# Editing a nanobody against a Planctomycetia DUF4325 protein

A surface that mixes polar and nonpolar groups poses a chemical problem: a binder must cover the greasy side chains while finding partners for the hydrogen-bonding groups it takes from water. The target here, a DUF4325 domain-containing protein from Planctomycetia, presents such a mixture across its helices and strands. All structures and binding outcomes below are predictions from modelled interfaces, not measurements.

Target sequence: MTPIRVVELIGPVCVDPEDGAVLCQQTHTALAQGACAILDFSGVRTLTSSFLNSAVSCLFANFSVDALSQRLNWTGLDSTDEKLVHLVLKNAARYYNATPDQQAAILSASNRALED

Starting nanobody (VHH): EVQLQESGGGLVQAGGSLRLSCAASGRTSLVNTMGWFRQAPGKEREFVAEIFKNFDVTYYADSVKGRFTISRDNAKNTVYLQMNSLKPEDTAVYYCAAKDVGAEEFGYWGQGTQVTVSS

This is the structural model for those sequences.
């Protein structure tokens, strides 16, 4: 299996949600074909929650947490970015397992945090 | 190649606790799951617990639920097995195991560490 090299696909600055969506589509394609996906972040200098939320959102819409835990992996992160990725994945998993009312509450809390 | 090194085994009285450690080294970039198996004399090796690298997902054998806790320190490529309320039937060689993302079976194994629980 060949890793998705994020620096080659996106570049060393991973901040835009539109770039996140490109990564999500590439990852989704691998998972939809029955393969596993490995996201290699070596060479990435900047990584934001905006990019990461976009990069994972379509995966949780299409695959269960169990499937993602078994078939999705990442490498090449320092400890700060690894914590950010884990936080984003935890929040996404919570959101997509929630009821519509709970989802609306989560989005409202997130928007207030960004305004600060 | 992935190498696994267990530590922390020993002799403990029933009701006691032990903490096992397993450090992974080598080409660990594809490793997605680490876990513990055990084998008592004359018995088949049995699953104890596993944890996934990138999600807060754990699984336990029924015989250890509520007594054993698996955890992971990704920065150190190390997994831990906290064993509480130990019973003589927990006596076994405990093996650390790992598998790559997508693998059906655990493909990497440590040499094992002996845990002996005396009554």
């Amino acid at each position: 299996m060949t890793p998705i090299r994020v620096v080659e696909l996106i570049g060393p600055v991973c901040v835009d949600p539109e770039d996140g969506a490109v990564l999500c589509q590439q990852t989704h394609t691998a998972l939809a074909q029955g393969a596993c996906a490995i996201l290699d972040f070596s060479g990435v200098r900047t990584l934001t929650s905006s990019f990461l939320n976009s990069a994972v959102s379509c995966l949780f819409a299409n695959f269960s947490v169990d499937a993602l835990s078994q078939r999705l992996n990442w490498t090449g992160l320092d400890s700060t970015d690894e914590k950010l990725v884990h936080l984003v994945l935890k929040n996404a998993a919570r959101y997509y397992n929630a009821t519509p009312d709970q989802q609306a509450a989560i989005l409202s809390a997130s928007n207030r945090a960004l305004e600060d | 190649e992935v190498q696994l090194q267990e530590s922390g085994g020993g002799l403990v009285q029933a009701g006691g606790s032990l903490r096992l450690s397993c450090a992974a080294s080598g080409r660990t970039s594809l490793v997605n799951t680490m876990g513990w198996f055990r084998q008592a004399p004359g018995k088949e090796r049995e699953f104890v617990a596993e944890i996934f690298k990138n999600f807060d997902v754990t699984y336990y054998a029924d015989s250890v639920k509520g007594r054993f806790t698996i955890s992971r320190d990704n920065a150190k490529n190390t997994v831990y097995l906290q064993m509480n309320s130990l019973k003589p039937e927990d006596t076994a060689v405990y093996y650390c195991a790992a598998k790559d993302v997508g693998a059906e079976e655990f493909g990497y194994w440590g040499q094992g560490t002996q845990v002996t629980v005396s009554s």

Residues are numbered sequentially along each chain, not by an antibody scheme. Each mutant is built from and compared with the baseline, the best design so far, and every edit is to the binder.

## Phe52 to Tyr and Asn54 to Arg

In CDR2, Phe52 rests against target Ser69 and Gln70, while Asn54 hydrogen-bonds to target Asn73 and touches Trp74. The pair of edits is predicted to impair binding, and no reliable pose emerges. Either the added hydroxyl or the long, charged side chain could be responsible.

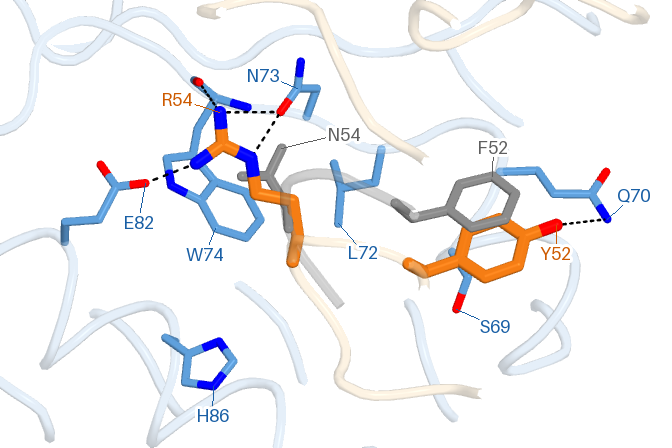
Phe52 to Tyr and Asn54 to Arg near target Ser69, Gln70, Asn73 and Trp74, with old side chains gray, new ones orange and target residues blue. Dashes in these pictures mark polar contacts in a single prediction; some don't hold up in repeat predictions, and the text doesn't count them.

## Ser29 to Tyr

Ser29, in CDR1, only grazes target Asn73 and Thr75. With tyrosine, predicted binding is about the same, so the baseline stands. The ring lies on target Ile38 and Thr75, and its backbone bonds to Asn73. Binder Asn54 meanwhile trades its bond to Asn73 for bonds to the backbone of Leu68 and Leu72, suggesting rearrangement without net gain.

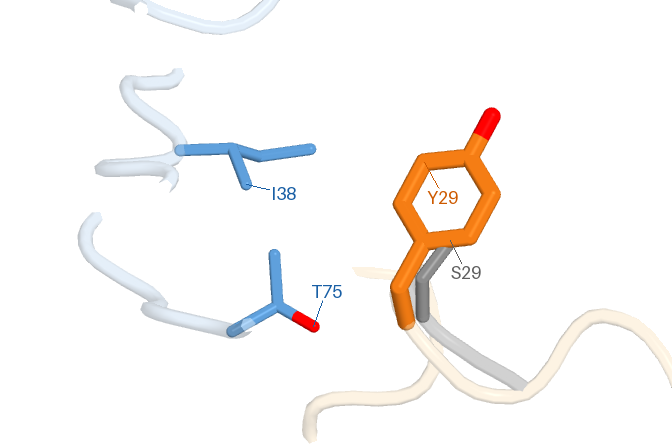
Ser29 to Tyr beside target Ile38 and Thr75.

## Phe52 to Ser and Asn54 to Gln

These edits remove the ring from target Ser69 and Gln70 and lengthen the amide facing Asn73 and Trp74. Predicted binding hardly moves, and neither is kept. Ser52 barely reaches Ser69, whereas Gln54 packs against and hydrogen-bonds to both Asn73 and Trp74. The changes may offset each other, or both may matter little.

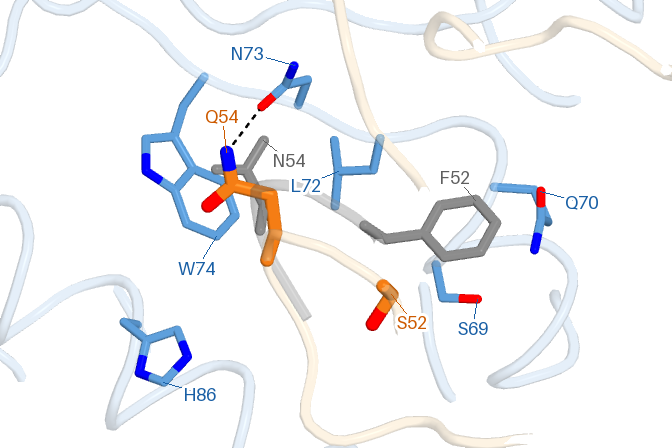
Phe52 to Ser and Asn54 to Gln with target Ser69, Gln70, Asn73 and Trp74.

## Phe52 to Leu

A branched aliphatic group replaces the ring lying on target Ser69 and Gln70. This is predicted to impair binding, and the complex cannot be modelled with confidence. Hydrophobicity alone is evidently not enough here; leucine's shape may fit poorly.

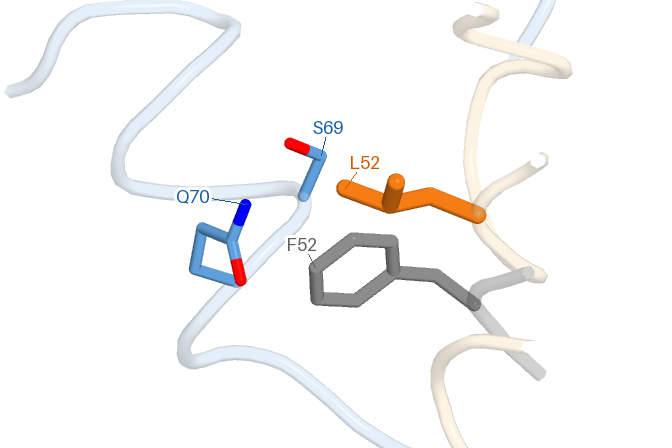
Phe52 to Leu facing target Ser69 and Gln70.

## Asn32 to Ile and Thr33 to Ser

In CDR1, Asn32 hydrogen-bonds to the backbone of target Ser69 and Gln70, while Thr33 makes no lasting contact. Together the edits are predicted to improve binding, and this mutant becomes the baseline.

Ile32 packs against target Asn73, and Ser33 stays clear of the target. The backbone of binder Leu30 and the side chain of Lys53 gain hydrogen bonds to Asn73, and Asn54 gains one to the backbone of target Leu72. The loops may settle better against this strand, though neither edit can be credited alone.

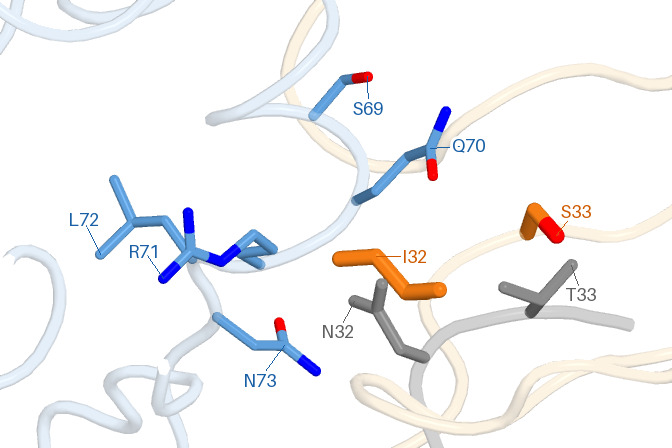
Asn32 to Ile and Thr33 to Ser beside target residues Ser69 through Asn73.

## Ile32 to Asn and Lys53 to Arg

Ile32 leans on target Asn73; Lys53, in CDR2, bonds to Asn73 and, through its backbone, to His86. The mutant is predicted to bind less well. Asn32 recovers its former bonds, and Arg53 adds a salt bridge to target Glu82 and contacts with Trp74, while binder Asn54 loses touch with Leu89. The new polar contacts may not repay the cost of shedding water and losing isoleucine's packing.

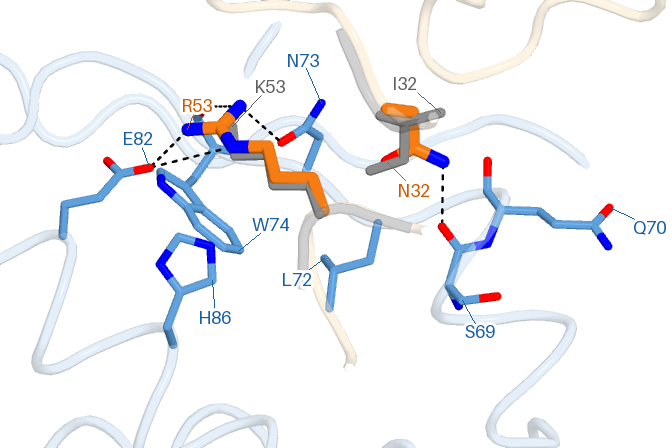
Ile32 to Asn and Lys53 to Arg with target Asn73, Trp74, Glu82 and His86.

## Ile32 to Gly and Phe55 to Glu

Ile32 covers target Asn73, while Phe55, in CDR2, sits in a largely nonpolar pocket of target Phe60, Val65, Leu68, Ser69, Leu89 and Ala93. These edits are predicted to impair binding severely, leaving no dependable pose. Burying a carboxylate there would be costly, and glycine gives up side-chain packing as well.

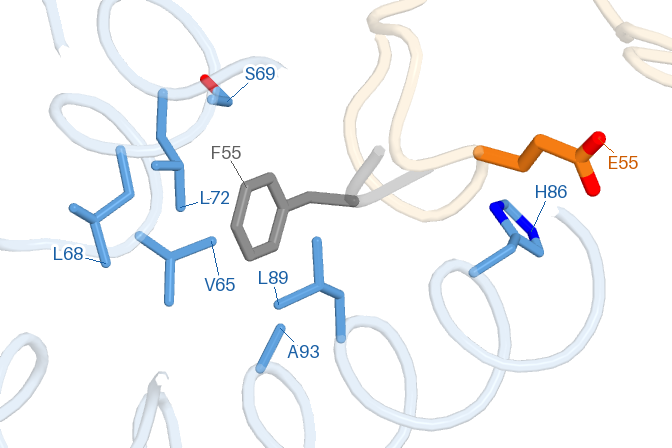
Phe55 to Glu, laid onto the earlier design's pose, among target Val65, Leu68, Leu89 and Ala93.

## Leu30 to Ala and Phe52 to Leu

Leu30, in CDR1, bonds through its backbone to target Asn73, and Phe52 contacts Ser69 and Gln70. Predicted binding falls sharply, with no trustworthy pose. Leu52 was already unfavorable alone on the starting design; Ala30 may add to the damage, but its share is unknown.

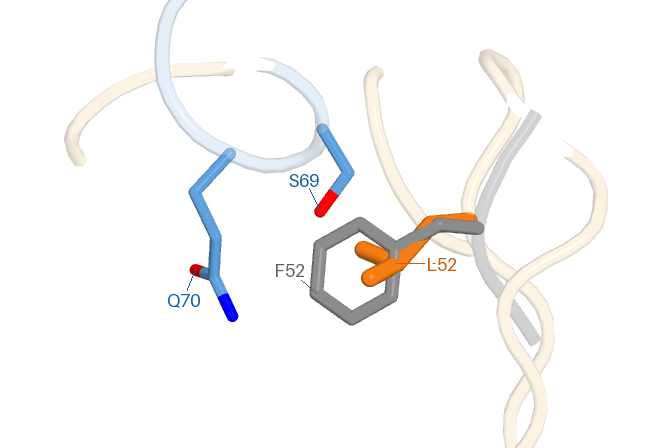
Phe52 to Leu beside target Ser69 and Gln70.

## Gly102 to Arg

Gly102, in CDR3, just brushes target Cys36 and Gln70. Arginine is predicted to impair binding. It only skims target Met1 and Ile38, so the edit seems to add bulk and charge without a partner for either.

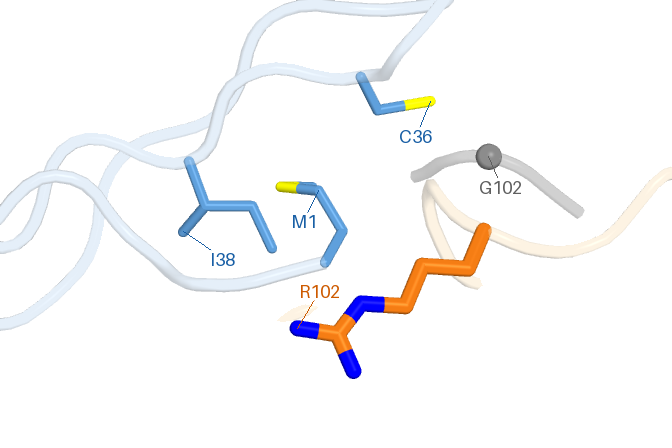
Gly102 to Arg near target Met1, Cys36 and Ile38.

## Ile32 to Asn and Phe52 to His

Polar side chains replace Ile32, on target Asn73, and Phe52, on Ser69 and Gln70. A large loss of binding is predicted. Asn32, His52 and binder Gly102 all form hydrogen bonds to the backbone of Ser69 or Gln70, but binder Leu30 loses its bond to Asn73 and Asn54 leaves Leu89. Bonds to this helix apparently cannot replace the contacts given up.

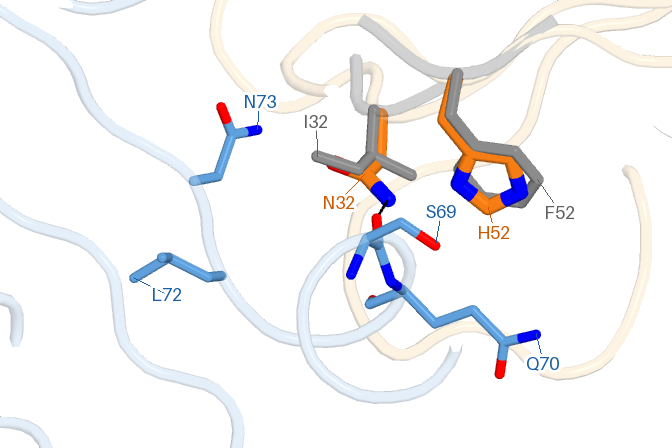
Ile32 to Asn and Phe52 to His with target Ser69, Gln70 and Asn73.

## Ile32 to Phe and Phe55 to Met

Both edits preserve nonpolar character, at the contact with target Asn73 and in the pocket around Leu68 and Leu89. They are predicted to impair binding greatly, and no convincing pose remains. A ring may crowd position 32, or flexible methionine may fill the pocket less well.

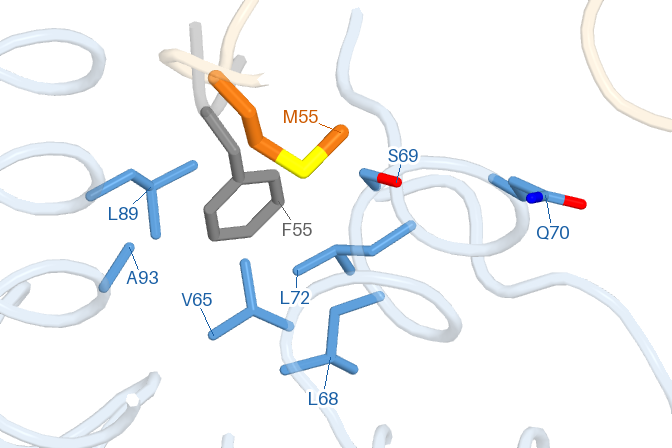
Phe55 to Met, laid onto the earlier design's pose, among target Val65, Leu68, Leu89 and Ala93.

## Ile32 to Arg and Lys53 to Arg

Ile32 and Lys53 both contact target Asn73, and the backbone of Lys53 bonds to His86. Predicted binding is far weaker, with the pose unresolved. Arg53 was accommodated earlier alongside Asn32, which casts suspicion on the size and charge of Arg32.

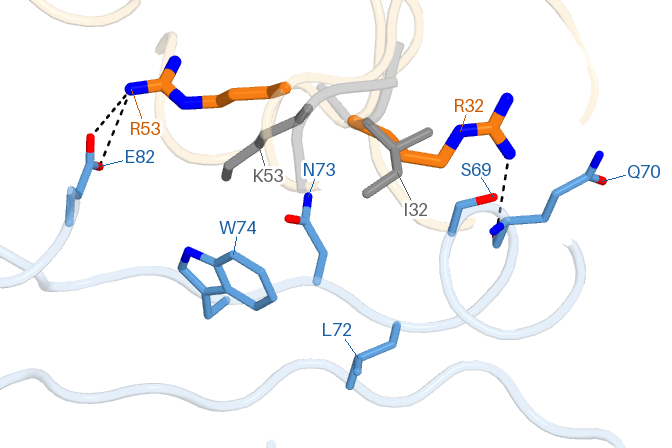
Ile32 to Arg and Lys53 to Arg near target Asn73, Trp74 and Glu82.

## Phe52 to Ser

This edit alone takes the ring away from target Ser69 and Gln70. Binding is predicted to stay about level, and the baseline is retained. Binder Ile32, Glu50 and Lys99 now reach Gln70, perhaps compensating for the ring and for contacts lost by Lys53 and Asn54. The contacts do not explain why serine is tolerated when leucine is not.

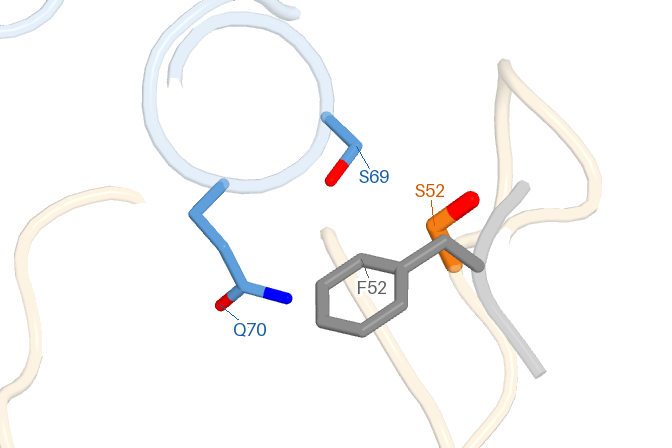
Phe52 to Ser beside target Ser69 and Gln70.

## Leu30 to Asn and Val101 to Ile

Leu30 offers a backbone bond to target Asn73, while Val101, in CDR3, packs against Cys36, Ile38, Arg71 and Asn73. This mutant is predicted to improve binding and takes over as the baseline.

Asn30 bonds to Asn73 through its side chain, and Ile101 extends valine's footprint to target Met1 and Leu72, although binder Lys53 loses its backbone bond to His86. Fuller packing, the new amide or both could account for the gain.

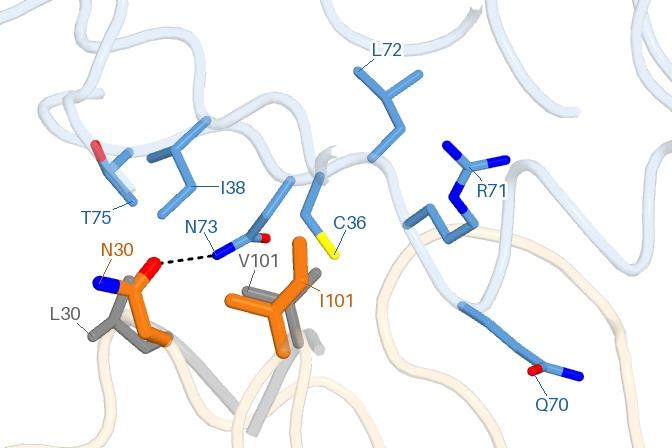
Leu30 to Asn and Val101 to Ile with target Cys36, Ile38, Arg71, Leu72 and Asn73.

## Phe55 to Trp and Val57 to Ser

Phe55 occupies the pocket between the target's helices, and Val57, also in CDR2, touches Ser69. The edits are predicted to impair binding heavily, and the pose becomes uncertain. The indole may be too large for the pocket, though the loss of valine's packing could contribute.

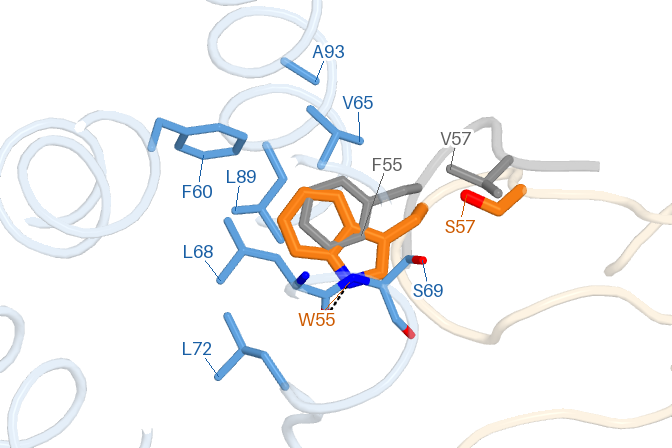
Phe55 to Trp and Val57 to Ser near target Phe60, Val65, Leu68, Ser69 and Leu89.

## Asn54 to Trp

Asn54 now hydrogen-bonds to target Asn73, His86 and the backbone of Leu72. Tryptophan is predicted to improve binding, and the edit is carried forward.

Trp54 retains a bond to Asn73 while spreading across it and target Trp74, Glu82, Val85, His86 and Leu89. Binder Asn30 and Lys53 lose their bonds to Asn73, and Tyr59 switches from target Asp66 to Gln70. The indole probably suits this patch between strand and helix because it combines a broad, rigid nonpolar face with a hydrogen-bond donor.

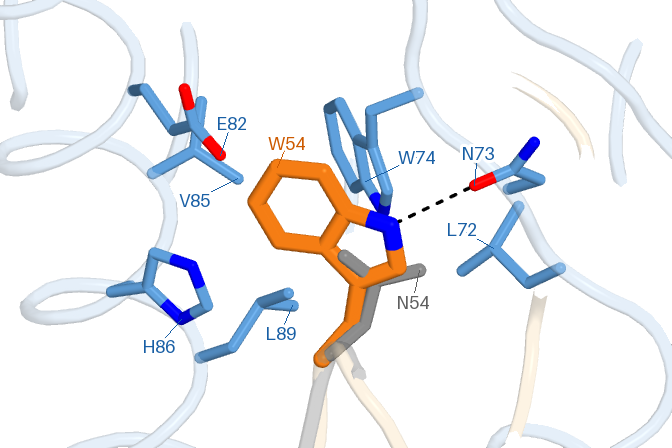
Asn54 to Trp among target Asn73, Trp74, Glu82, Val85, His86 and Leu89.

## Phe55 to Arg and Asp56 to Glu

Phe55 lies against target Phe60, Val65, Leu68, Ser69 and Leu89, whereas Asp56 scarcely meets Lys90. Predicted binding drops steeply, and no firm pose is found. Placing a charge in the nonpolar pocket is the likelier cause, although Glu56 is not tested separately.

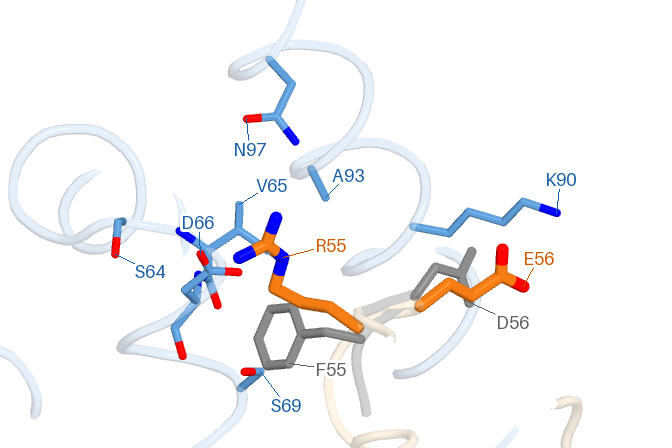
Phe55 to Arg and Asp56 to Glu, laid onto the earlier design's pose, near target Val65, Asp66, Lys90 and Ala93.

## Gly102 to Ala

Gly102 lightly touches target Met1, Cys36 and Gln70. Adding a methyl group is predicted to impair binding severely. Ala102 makes no stable contact, binder Ile101 loses Cys36 and Arg71, and Ser29 loses its backbone bond to Asn73. Since arginine is also unfavorable here, CDR3 may need glycine's backbone freedom to position its neighbor.

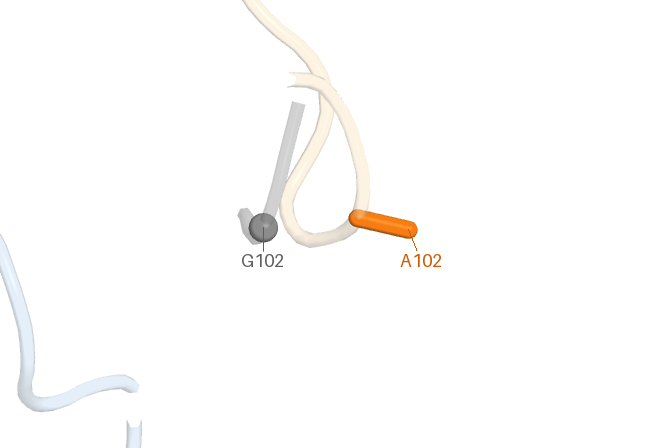
Gly102 to Ala, with the old binder laid onto the new pose and no target residue close enough to draw.

## What the target asks of a binder

The best design carries Asn30, Ile32, Ser33, Trp54 and Ile101. It has a confidently modelled interface and is predicted to bind far better than the starting nanobody.

Final sequence: EVQLQESGGGLVQAGGSLRLSCAASGRTSNVISMGWFRQAPGKEREFVAEIFKWFDVTYYADSVKGRFTISRDNAKNTVYLQMNSLKPEDTAVYYCAAKDIGAEEFGYWGQGTQVTVSS

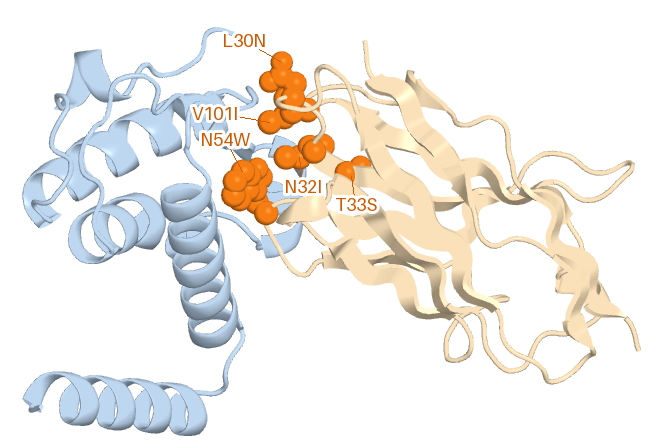
The final complex, with the target pale blue, the binder pale orange and side chains that differ from the start as orange spheres.

The predictions favor well-fitted nonpolar side chains around a polar center, target Asn73, which hydrogen-bonds to binder Trp54 and the backbone of Ser29. Position 54 prefers a broad aromatic donor reaching from target Trp74 to Leu89. Position 55 favors phenylalanine in the helical pocket, and positions 32 and 101 favor isoleucine against the strands, although the evidence for these comes from paired edits. Binder Phe52, Val57 and Tyr59 cover target Ser69 and Gln70, and framework Asn74 bonds to His86.

The predictions argue against charge or altered shape at 55, against replacing Ile32, against leucine at 52, where serine is tolerated, and against replacing Gly102. On this surface, extra hydrogen bonds or a salt bridge do not by themselves signal better predicted binding, particularly when packing is lost to make them.